A methionine lies exposed on a helical face of the maintenance of ploidy protein Mob1, offering a flexible, nonpolar side chain to a partner. Beside it runs a stretch of polar and acidic residues. The binder studied here is a 63-residue helical miniprotein that covers both.

Target: MISEYRVSASTWCDAPPYSFCYCNSMSFFALHNRPRVFRPALAVPGSAPSRLREFARYSLGPGNLSRAVQLPEGEDVDEWLAVNVVDFYNHANMLYATVAEVCGPETCPIMNAGPRYDIPSSSAHPSYEYYYQDNNKYKKPTKLPASEYIENLLRYIQIIVDDDRIFPSKPGVSFPPTFLSIVKTMCRRMSRVYSHIYCAHFAVITALGLEPHLNTSFKHFFLFCREFKLVEMKEFEPLQELVDGILESDE

Starting binder: DILDILAYLIKTGNPKEALSLYIDYSIQWQQHRLDDDDDDDDGSQSRVRARRTFLKEFMRAFR

Modelled complex:
Amino acid sequence: MISEYRVSASTWCDAPPYSFCYCNSMSFFALHNRPRVFRPALAVPGSAPSRLREFARYSLGPGNLSRAVQLPEGEDVDEWLAVNVVDFYNHANMLYATVAEVCGPETCPIMNAGPRYDIPSSSAHPSYEYYYQDNNKYKKPTKLPASEYIENLLRYIQIIVDDDRIFPSKPGVSFPPTFLSIVKTMCRRMSRVYSHIYCAHFAVITALGLEPHLNTSFKHFFLFCREFKLVEMKEFEPLQELVDGILESDE
Amino acid sequence: DILDILAYLIKTGNPKEALSLYIDYSIQWQQHRLDDDDDDDDGSQSRVRARRTFLKEFMRAFR
């Protein structure tokens, strides 16, 4: 097993410090002390479920994210939901930033999930189109380009997280009675961001070497949503094979 | 300070490096929490609330 990777400035493509990562980068490998998550094999029929299971097992981070998402003893559940929602907002925002250059009205004219880039269309993997709706500008369900959908969502979440009446900053101030409902709406919408990136932009993620980061972020998000029943399981249908692999590897 | 480094990476248009560092920070926080979670009193609650405050500063810097 390869224990560590190193960066060498003198190698491959003159730019990325990770070119040494096929050999020995310490700073890179100190954070990534496990083998790099395998890249999904393209066009390998019948092996996709097996690859997804290995994928979930070799994500970055602790091997037991199921424990990491559980409510810590003595902690207020609303406080725990609040910290994790802000965390996943930051995940989604940065993940979107990595693909924002290629995600626009011409490439993604409608917010969508599927079919996945790396799976032939002959699979039974359905495609989904998402409509944006709020109580302001988009009072009726509206087709938006993926970029506009995601940016509206991130702004919506940021506004709510910055509202102390909903996300109190001071200890001892109670969260509102509607807090769980607000969290569920945020998480349902964020799940669509993950689905869109996996389905529409996985090639870009792979080219940037970010599949371990995307996988870790999604695994953590999914397990958190499952632990607190924040998102109906059917919402994860675009990523069902990935979800199945996560559930098998974490048991 | 990890906040200063992440803010610099975001402001200079390096989202790949920012994402990687953020994920690694999150992993380290969880590992330290789980490894040191033998006192589940006021210290534990302070740690979670302090993390939310930090992550909100991060959210604002990313804008």
């Amino acid at each position: 097993m390869i224990s560590e990777y190193r960066v060498s400035a003198s190698t491959w493509c003159d730019a990325p410090p990770y070119s040494f990562c096929y050999c020995n980068s310490m700073s890179f490998f100190a954070l990534h002390n496990r083998p790099r998550v395998f890249r999904p094999a393209l066009a390998v029929p019948g092996s996709a479920p097996s690859r997804l299971r290995e994928f979930a097992r070799y994500s970055l981070g602790p091997g037991n994210l199921s424990r990491a998402v559980q409510l810590p003893e003595g902690e207020d559940v609303d406080e725990w939901l609040a910290v994790n929602v802000v965390d996943f907002y930051n995940h989604a925002n940065m993940l979107y930033a990595t693909v924002a250059e290629v995600c626009g009205p011409e490439t993604c004219p409608i917010m969508n999930a599927g079919p996945r880039y790396d799976i032939p269309s002959s699979s039974a993997h359905p495609s989904y189109e998402y409509y944006y709706q709020d109580n302001n500008k988009y009072k009726k369900p509206t087709k938006l380009p993926a970029s506009e959908y995601i940016e509206n969502l991130l702004r919506y979440i940021q506004i709510i997280v910055d509202d102390d009446r909903i996300f109190p900053s001071k200890p001892g101030v109670s969260f509102p009675p509607t807090f769980l409902s607000i969290v569920k709406t945020m998480c349902r919408r964020m799940s669509r961001v993950y689905s869109h990136i996996y389905c529409a932009h996985f090639a870009v993620i792979t080219a940037l070497g970010l599949e371990p980061h995307l996988n870790t972020s999604f695994k953590h998000f999914f397990l958190f949503c499952r632990e607190f029943k924040l998102v109906e399981m059917k919402e994860f249908e675009p990523l069902q094979e990935l979800v199945d692999g996560i559930l098998e590897s974490d048991e | 300070d990890i906040l200063d480094i992440l803010a610099y990476l975001i402001k200079t248009g390096n989202p790949k490096e920012a994402l990687s560092l953020y994920i690694d920070y999150s992993i380290q926080w969880q590992q330290h929490r789980l490894d040191d979670d033998d006192d589940d009193d006021d210290g534990s609650q302070s740690r979670v609330r302090a993390r939310r405050t930090f992550l909100k500063e991060f959210m604002r810097a990313f804008r």

All structures are computed, and each effect on binding is a judgment drawn from a predicted interface, not a measurement. The binder's second helix lies over that methionine, Met94, and reaches His213 and Ala68, while its third follows Glu79, Val83 and Asp87 toward Asp162. Three-letter names denote target residues unless marked as the binder's. Each mutant is compared with the reference, the best design so far.

## Mutant 1: position 26

Changing serine 26 to glutamine leaves predicted affinity about the same. The serine, in the second helix, only grazes Asp87 and His91, whereas the longer amide hydrogen-bonds to both and to His220. However, the pose shifts and the binder's Arg51 loses its salt bridge to Asp87, which may cancel the gain.

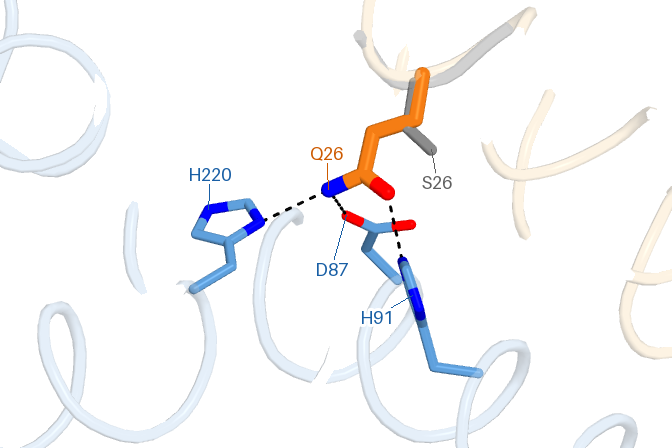
Serine 26 to glutamine beside Asp87, His91 and His220, with the old side chain gray, the new one orange and target residues blue. In every panel, a dashed line is a polar contact in that particular model; the text follows the consensus of the predictions, so the two can differ.

## Mutant 2: position 55

With leucine 55 to phenylalanine, the modelled interface deteriorates. The ring keeps this third-helix position's contacts with Val86, Asp87 and Asn90 and adds Val83. Yet the binder moves and its Arg51 loses the bridge to Asp87, suggesting that an aromatic ring is too bulky here.

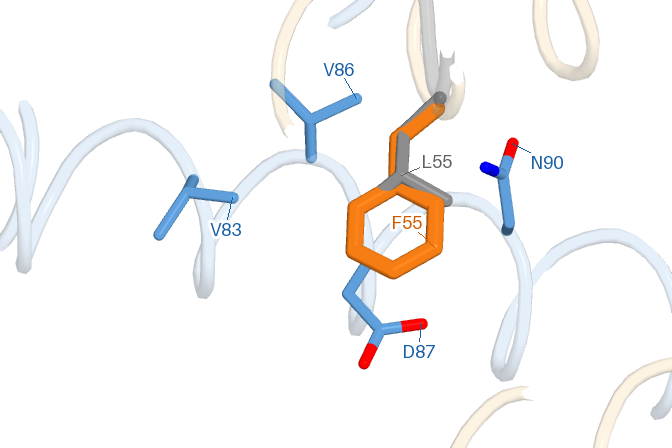
Leucine 55 to phenylalanine among Val83, Val86, Asp87 and Asn90.

## Mutant 3: positions 16, 52 and 58

Lysine 16 to aspartate, arginine 52 to proline and phenylalanine 58 to arginine are together computed to be highly unfavorable. The original residues meet Leu208 and Leu210, Glu79, and Met94, respectively. The mutant cannot be placed reliably, so its contacts are unknown. Proline within a helix and charge against methionine are both plausible liabilities.

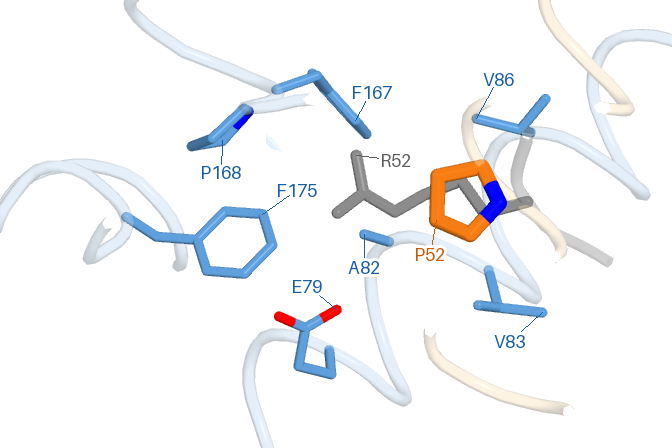
Arginine 52 to proline, with Glu79, Ala82, Val83 and Pro168.

## Mutant 4: positions 33 and 52

Predicted affinity falls with arginine 33 to serine and arginine 52 to leucine. The serine drops a hydrogen bond to the Ala68 backbone. The leucine still rests on Ala82 and Val83, but cannot reproduce arginine's salt bridge to Glu79 or its hydrogen bond to the Pro168 backbone. Either loss could be responsible.

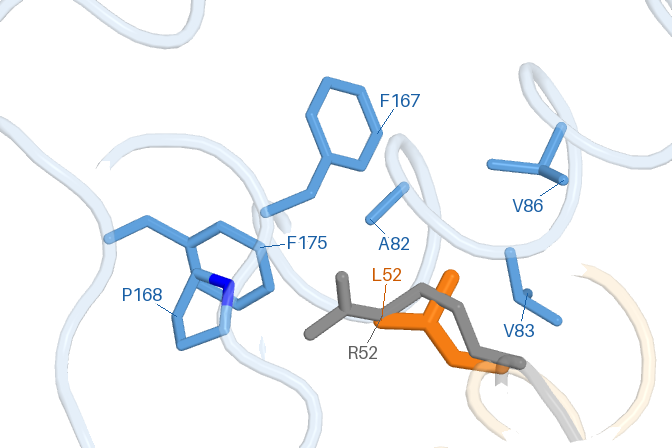
Arginine 52 to leucine near Ala82, Val83 and Val86, with the old binder laid onto the new pose.

## Mutant 5: positions 23 and 27

Isoleucine 23 to leucine and isoleucine 27 to glutamate make the modelled interaction stronger. Position 23 stays against His213, while the glutamate settles on Leu60, which the isoleucine only brushed. The pose adjusts, bringing the binder's Ile10 onto Met94. Both new residues favor helices more than isoleucine does, which may help. The pair is carried forward as the new reference.

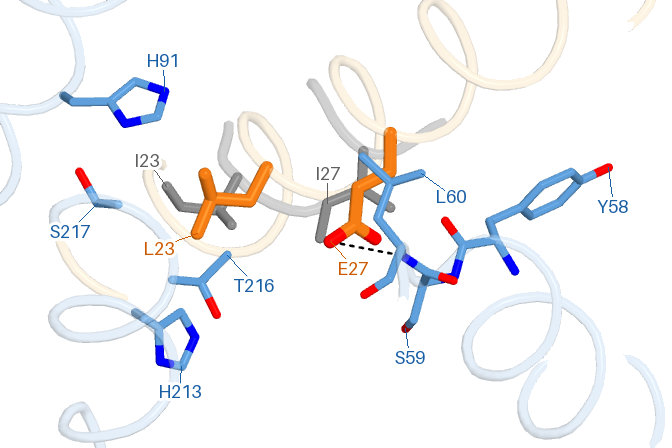
Isoleucine 23 to leucine and isoleucine 27 to glutamate near Leu60, His91 and His213.

## Mutant 6: positions 49 and 59

On combining arginine 49 to leucine with methionine 59 to leucine, predicted affinity decreases sharply. Position 49 loses its salt bridge to Glu79. Position 59 keeps Tyr89 and Val161 but lets go of Gln158, and the binder's neighboring Arg60 parts from Asp162. The third helix thus appears loosened at two separate points.

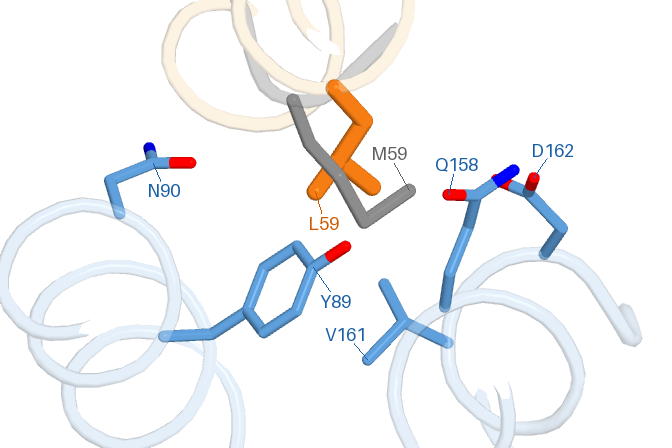
Methionine 59 to leucine beside Tyr89, Gln158 and Val161.

## Mutant 7: positions 52, 55 and 58

The modelled interaction gets weaker with arginine 52 to leucine, leucine 55 to methionine and phenylalanine 58 to leucine. Methionine preserves the contacts at 55. Position 52 again gives up Glu79 and Pro168, and the smaller residue at 58 no longer reaches Met94, so lost polar bonds and lost packing may both contribute.

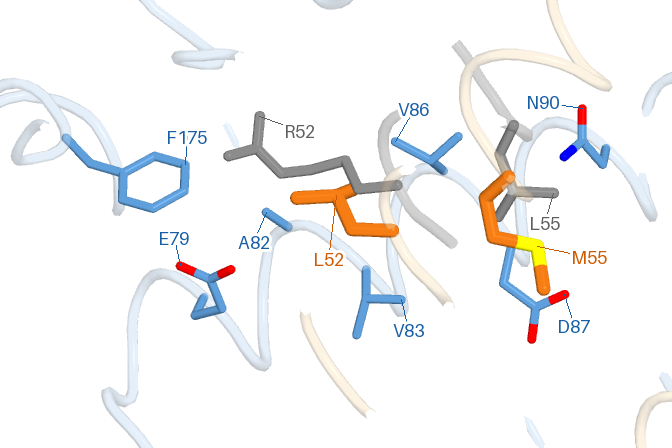
Arginine 52 to leucine and leucine 55 to methionine along Glu79, Val83, Val86 and Asp87.

## Mutant 8: positions 51 and 55

Arginine 51 to leucine with leucine 55 to alanine produces a steep fall in predicted affinity. Position 51 retains Val83 but forfeits its salt bridge to Asp87, and the alanine is too short to touch that aspartate. Withdrawing both partners from one carboxylate is a likely cause.

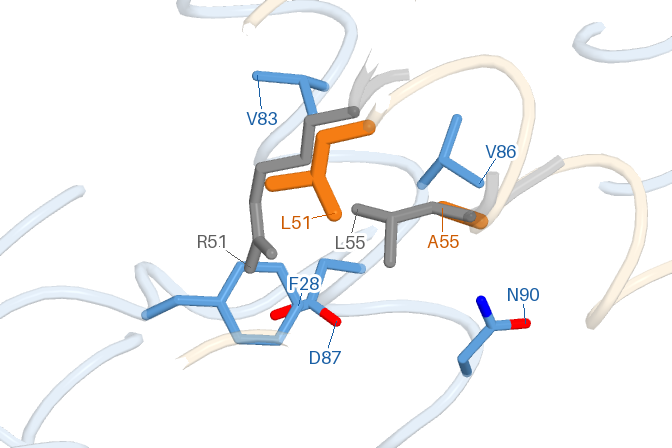
Arginine 51 to leucine and leucine 55 to alanine near Val83, Val86 and Asp87.

## Mutant 9: positions 22 and 63

Tyrosine 22 to histidine and arginine 63 to alanine leave the modelled interface about as good as before. The histidine trades hydrogen bonds with Asp87 and Asn90 for one with His91 and still covers Met94. The terminal alanine loses a salt bridge to Asp162, though new packing elsewhere may compensate. The reference stands.

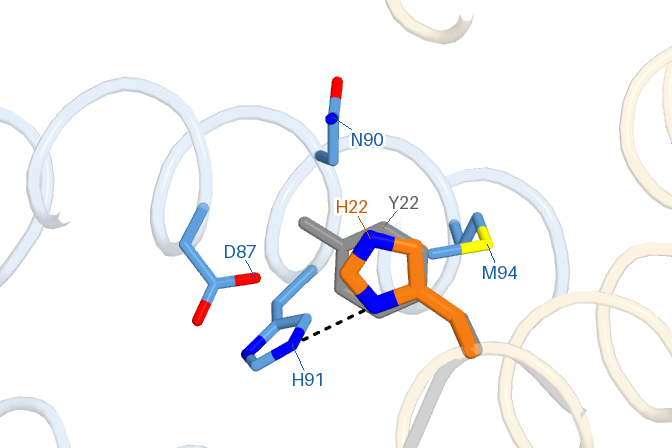
Tyrosine 22 to histidine by Asp87, Asn90, His91 and Met94, with the old binder laid onto the new pose.

## Mutant 10: positions 15, 18 and 52

Proline 15 to isoleucine, alanine 18 to valine and arginine 52 to lysine are computed to be roughly neutral. Position 15 still lies on Ala97 and Thr98, and 18 remains at the fringe of Met94. Lysine reproduces arginine's bonds to Glu79 and Pro168, suggesting that a long, positive side chain is what matters at 52.

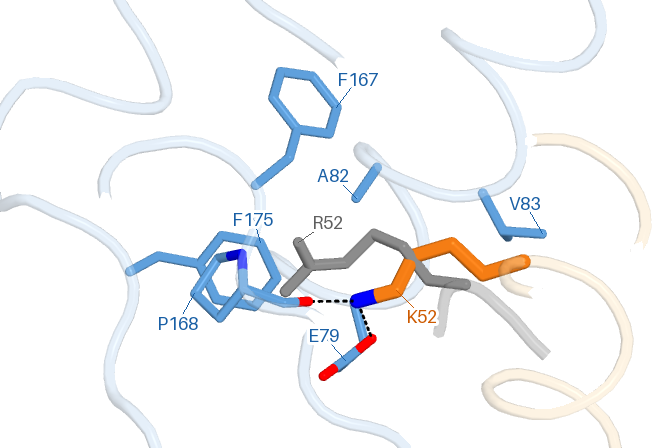
Arginine 52 to lysine with Glu79, Ala82, Val83 and Pro168.

## Mutant 11: positions 45 and 60

After glutamine 45 to arginine and arginine 60 to phenylalanine, predicted affinity is essentially unchanged. The new arginine reaches Glu75 and the Gly74 backbone. The phenylalanine lies against Gln158 and Asp162, and the salt bridge it cannot make passes to the binder's Lys56, perhaps covering the loss.

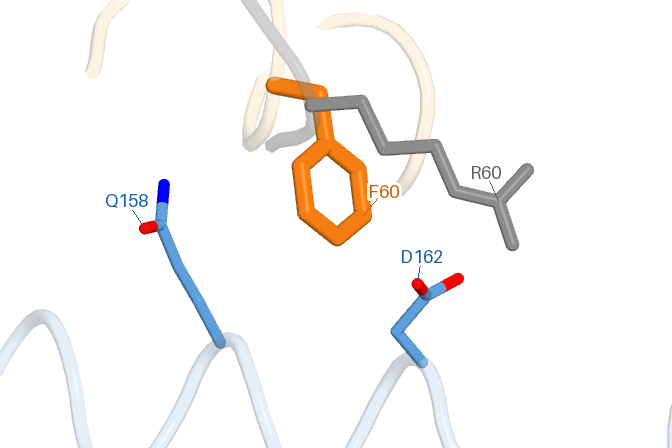
Arginine 60 to phenylalanine against Gln158 and Asp162.

## Mutant 12: position 34

Leucine 34 to histidine is computed to be unfavorable. The leucine, late in the second helix, packs against Arg67, whereas histidine finds no lasting partner, and the binder's Glu27 slips off Leu60. A nonpolar side chain seems better suited to this edge of the site.

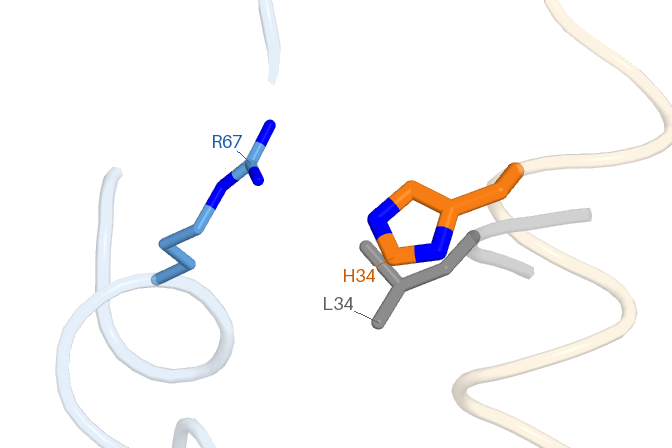
Leucine 34 to histidine beside Arg67.

## Mutant 13: positions 18 and 48

The modelled interface deteriorates markedly with alanine 18 to isoleucine and valine 48 to methionine. Position 18 still only skims Met94. The valine sits among Glu75, Glu79, Trp80 and Val83; methionine loses Val83, and the binder shifts away from contacts with Met94 and Leu60. Extra bulk at either position may be displacing it.

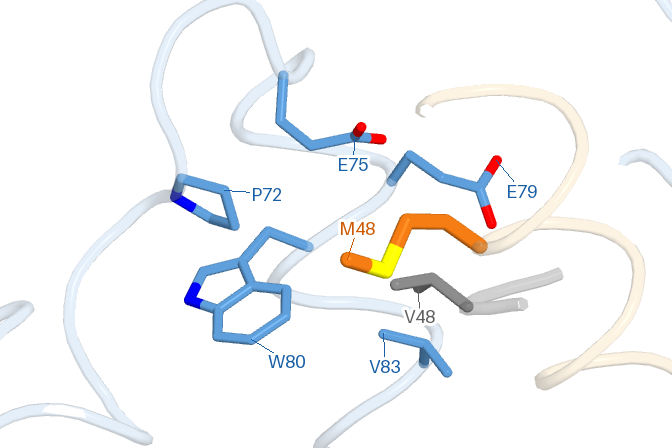
Valine 48 to methionine among Glu75, Glu79, Trp80 and Val83.

## Mutant 14: positions 28 and 52

Predicted affinity decreases with glutamine 28 to asparagine and arginine 52 to serine. Neither residue at 28 holds a contact with the target. The short serine touches only Val83, abandoning Glu79, Ala82 and Pro168, which makes position 52 the likelier cause.

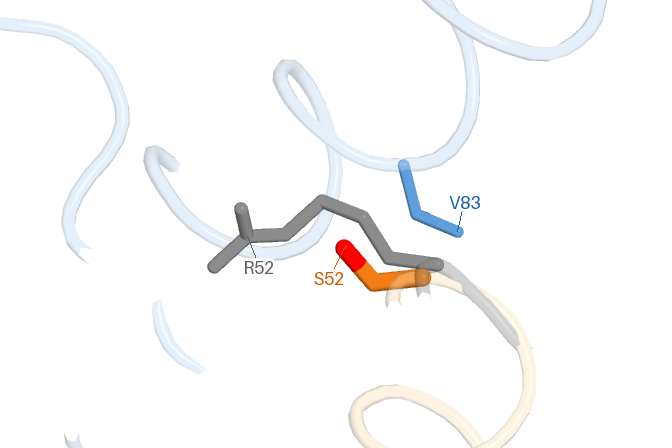
Arginine 52 to serine near Val83, with the old binder laid onto the new pose.

## Mutant 15: positions 22, 24 and 52

With tyrosine 22 to methionine, aspartate 24 to isoleucine and arginine 52 to tryptophan, the modelled interaction gets much weaker. The methionine cannot keep tyrosine's hydrogen bonds to Asp87 and Asn90, while the isoleucine picks up the target's Phe55. Tryptophan spreads over Phe167, Pro168 and Phe175 and hydrogen-bonds to Glu79, but carries no charge. The added packing apparently fails to repay the polar losses.

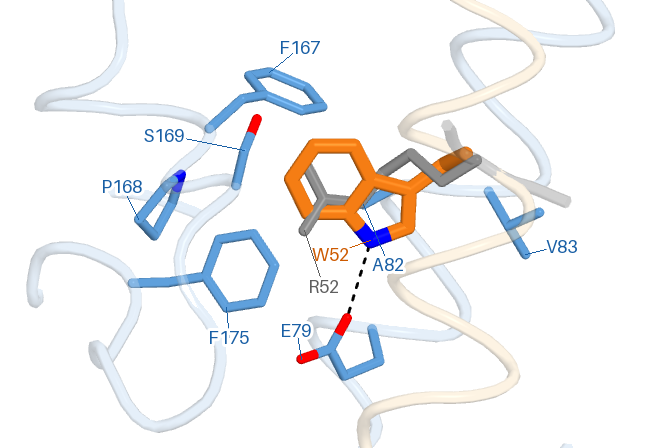
Arginine 52 to tryptophan among Glu79, Phe167, Pro168 and Phe175.

## Mutant 16: position 30

Glutamine 30 to histidine raises predicted affinity. The glutamine touches only Ala68, whereas the ring also meets Leu60 and His220, and the binder's adjacent Trp29 gains Trp80. A flat, compact side chain probably fills this space better. This mutant becomes the reference.

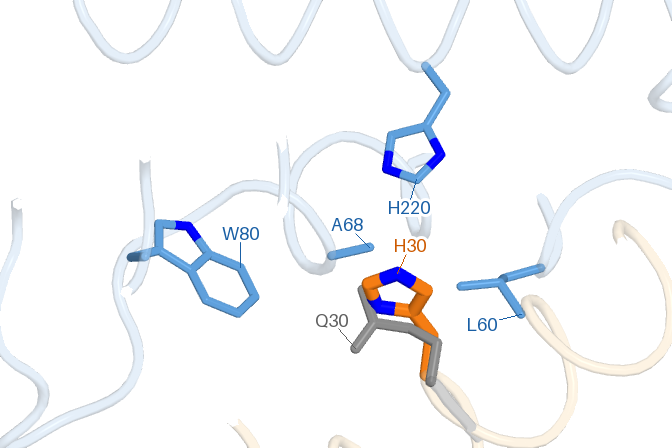
Glutamine 30 to histidine with Leu60, Ala68, Trp80 and His220.

## Mutant 17: positions 10 and 29

Isoleucine 10 to glutamine and tryptophan 29 to glutamate are computed to be strongly unfavorable. Position 10, in the first helix, leaves Met94, and position 29 leaves Trp80. As the pose shifts, the binder also loses contacts with His213, Ala68 and Arg67. These nonpolar residues may support the binder's own fold as well as the interface.

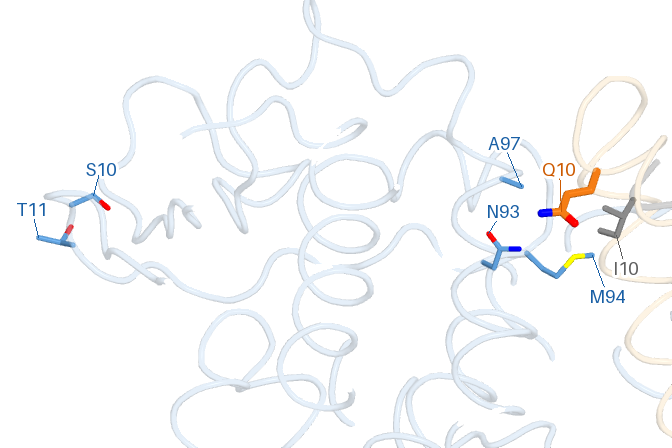
Isoleucine 10 to glutamine near Asn93, Met94 and Ala97.

## Mutant 18: positions 41, 45 and 55

The modelled interface improves with aspartate 41 to histidine, glutamine 45 to arginine and leucine 55 to asparagine. Where the aspartate made no stable contact, histidine lies on Glu73 and Gly74 and hydrogen-bonds to the Glu73 backbone, also removing a negative charge near an acidic loop. The arginine holds Gly74 and Glu75 more loosely than the glutamine now does. Asparagine, close to leucine in size, keeps its contacts and adds a hydrogen bond to the Val83 backbone. The individual contributions cannot be separated, and all three are retained.

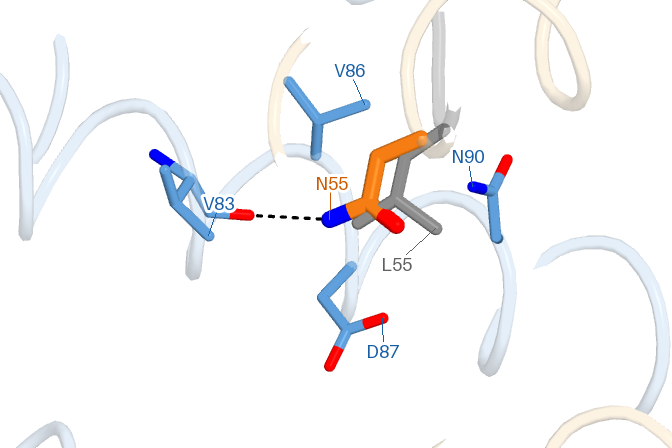
Leucine 55 to asparagine among Val83, Val86, Asp87 and Asn90.

## The resulting design

The best design overall is mutant 18, which carries the binder residues Leu23, Glu27, His30, His41, Arg45 and Asn55. Its interface is predicted with confidence and is computed to be far more favorable than the starting one.

Final binder: DILDILAYLIKTGNPKEALSLYLDYSEQWHQHRLDDDDDDHDGSRSRVRARRTFNKEFMRAFR

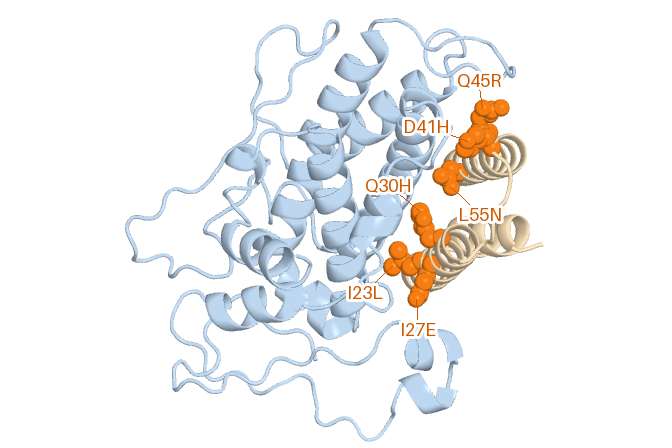
The final complex, with the target pale blue, the binder pale orange and the side chains that differ from the start as orange spheres.

## What Mob1 asks of a binder

The predictions favor nonpolar cover for Met94, supplied by binder positions 10, 19, 58 and 62, together with a ring capable of hydrogen bonding at 22. Along the second helix they favor histidine at 30 and leucine at 34, the preferences best supported by single substitutions. Tryptophan at 29, leucine at 23 and glutamate at 27 also belong to the favored arrangement.

Along the third helix, the models favor positive charge facing the target's acids: arginine or lysine at 52 for Glu79 and the Pro168 backbone, with arginines at 49 and 51 for Glu75, Glu79 and Asp87. Individual charges at 60 and 63 appear more dispensable. Compact valine suits 48, methionine suits 59, a medium-sized asparagine or leucine suits 55, and histidine at 41 can reach the Glu73 loop, although most of this evidence comes from combined substitutions.

The predictions argue against uncharged residues at 52, an aromatic ring at 55, leaving Asp87 without a charged partner, and exchanging both nonpolar residues at 10 and 29 for polar ones. A new contact is not expected to help if it costs an established one nearby.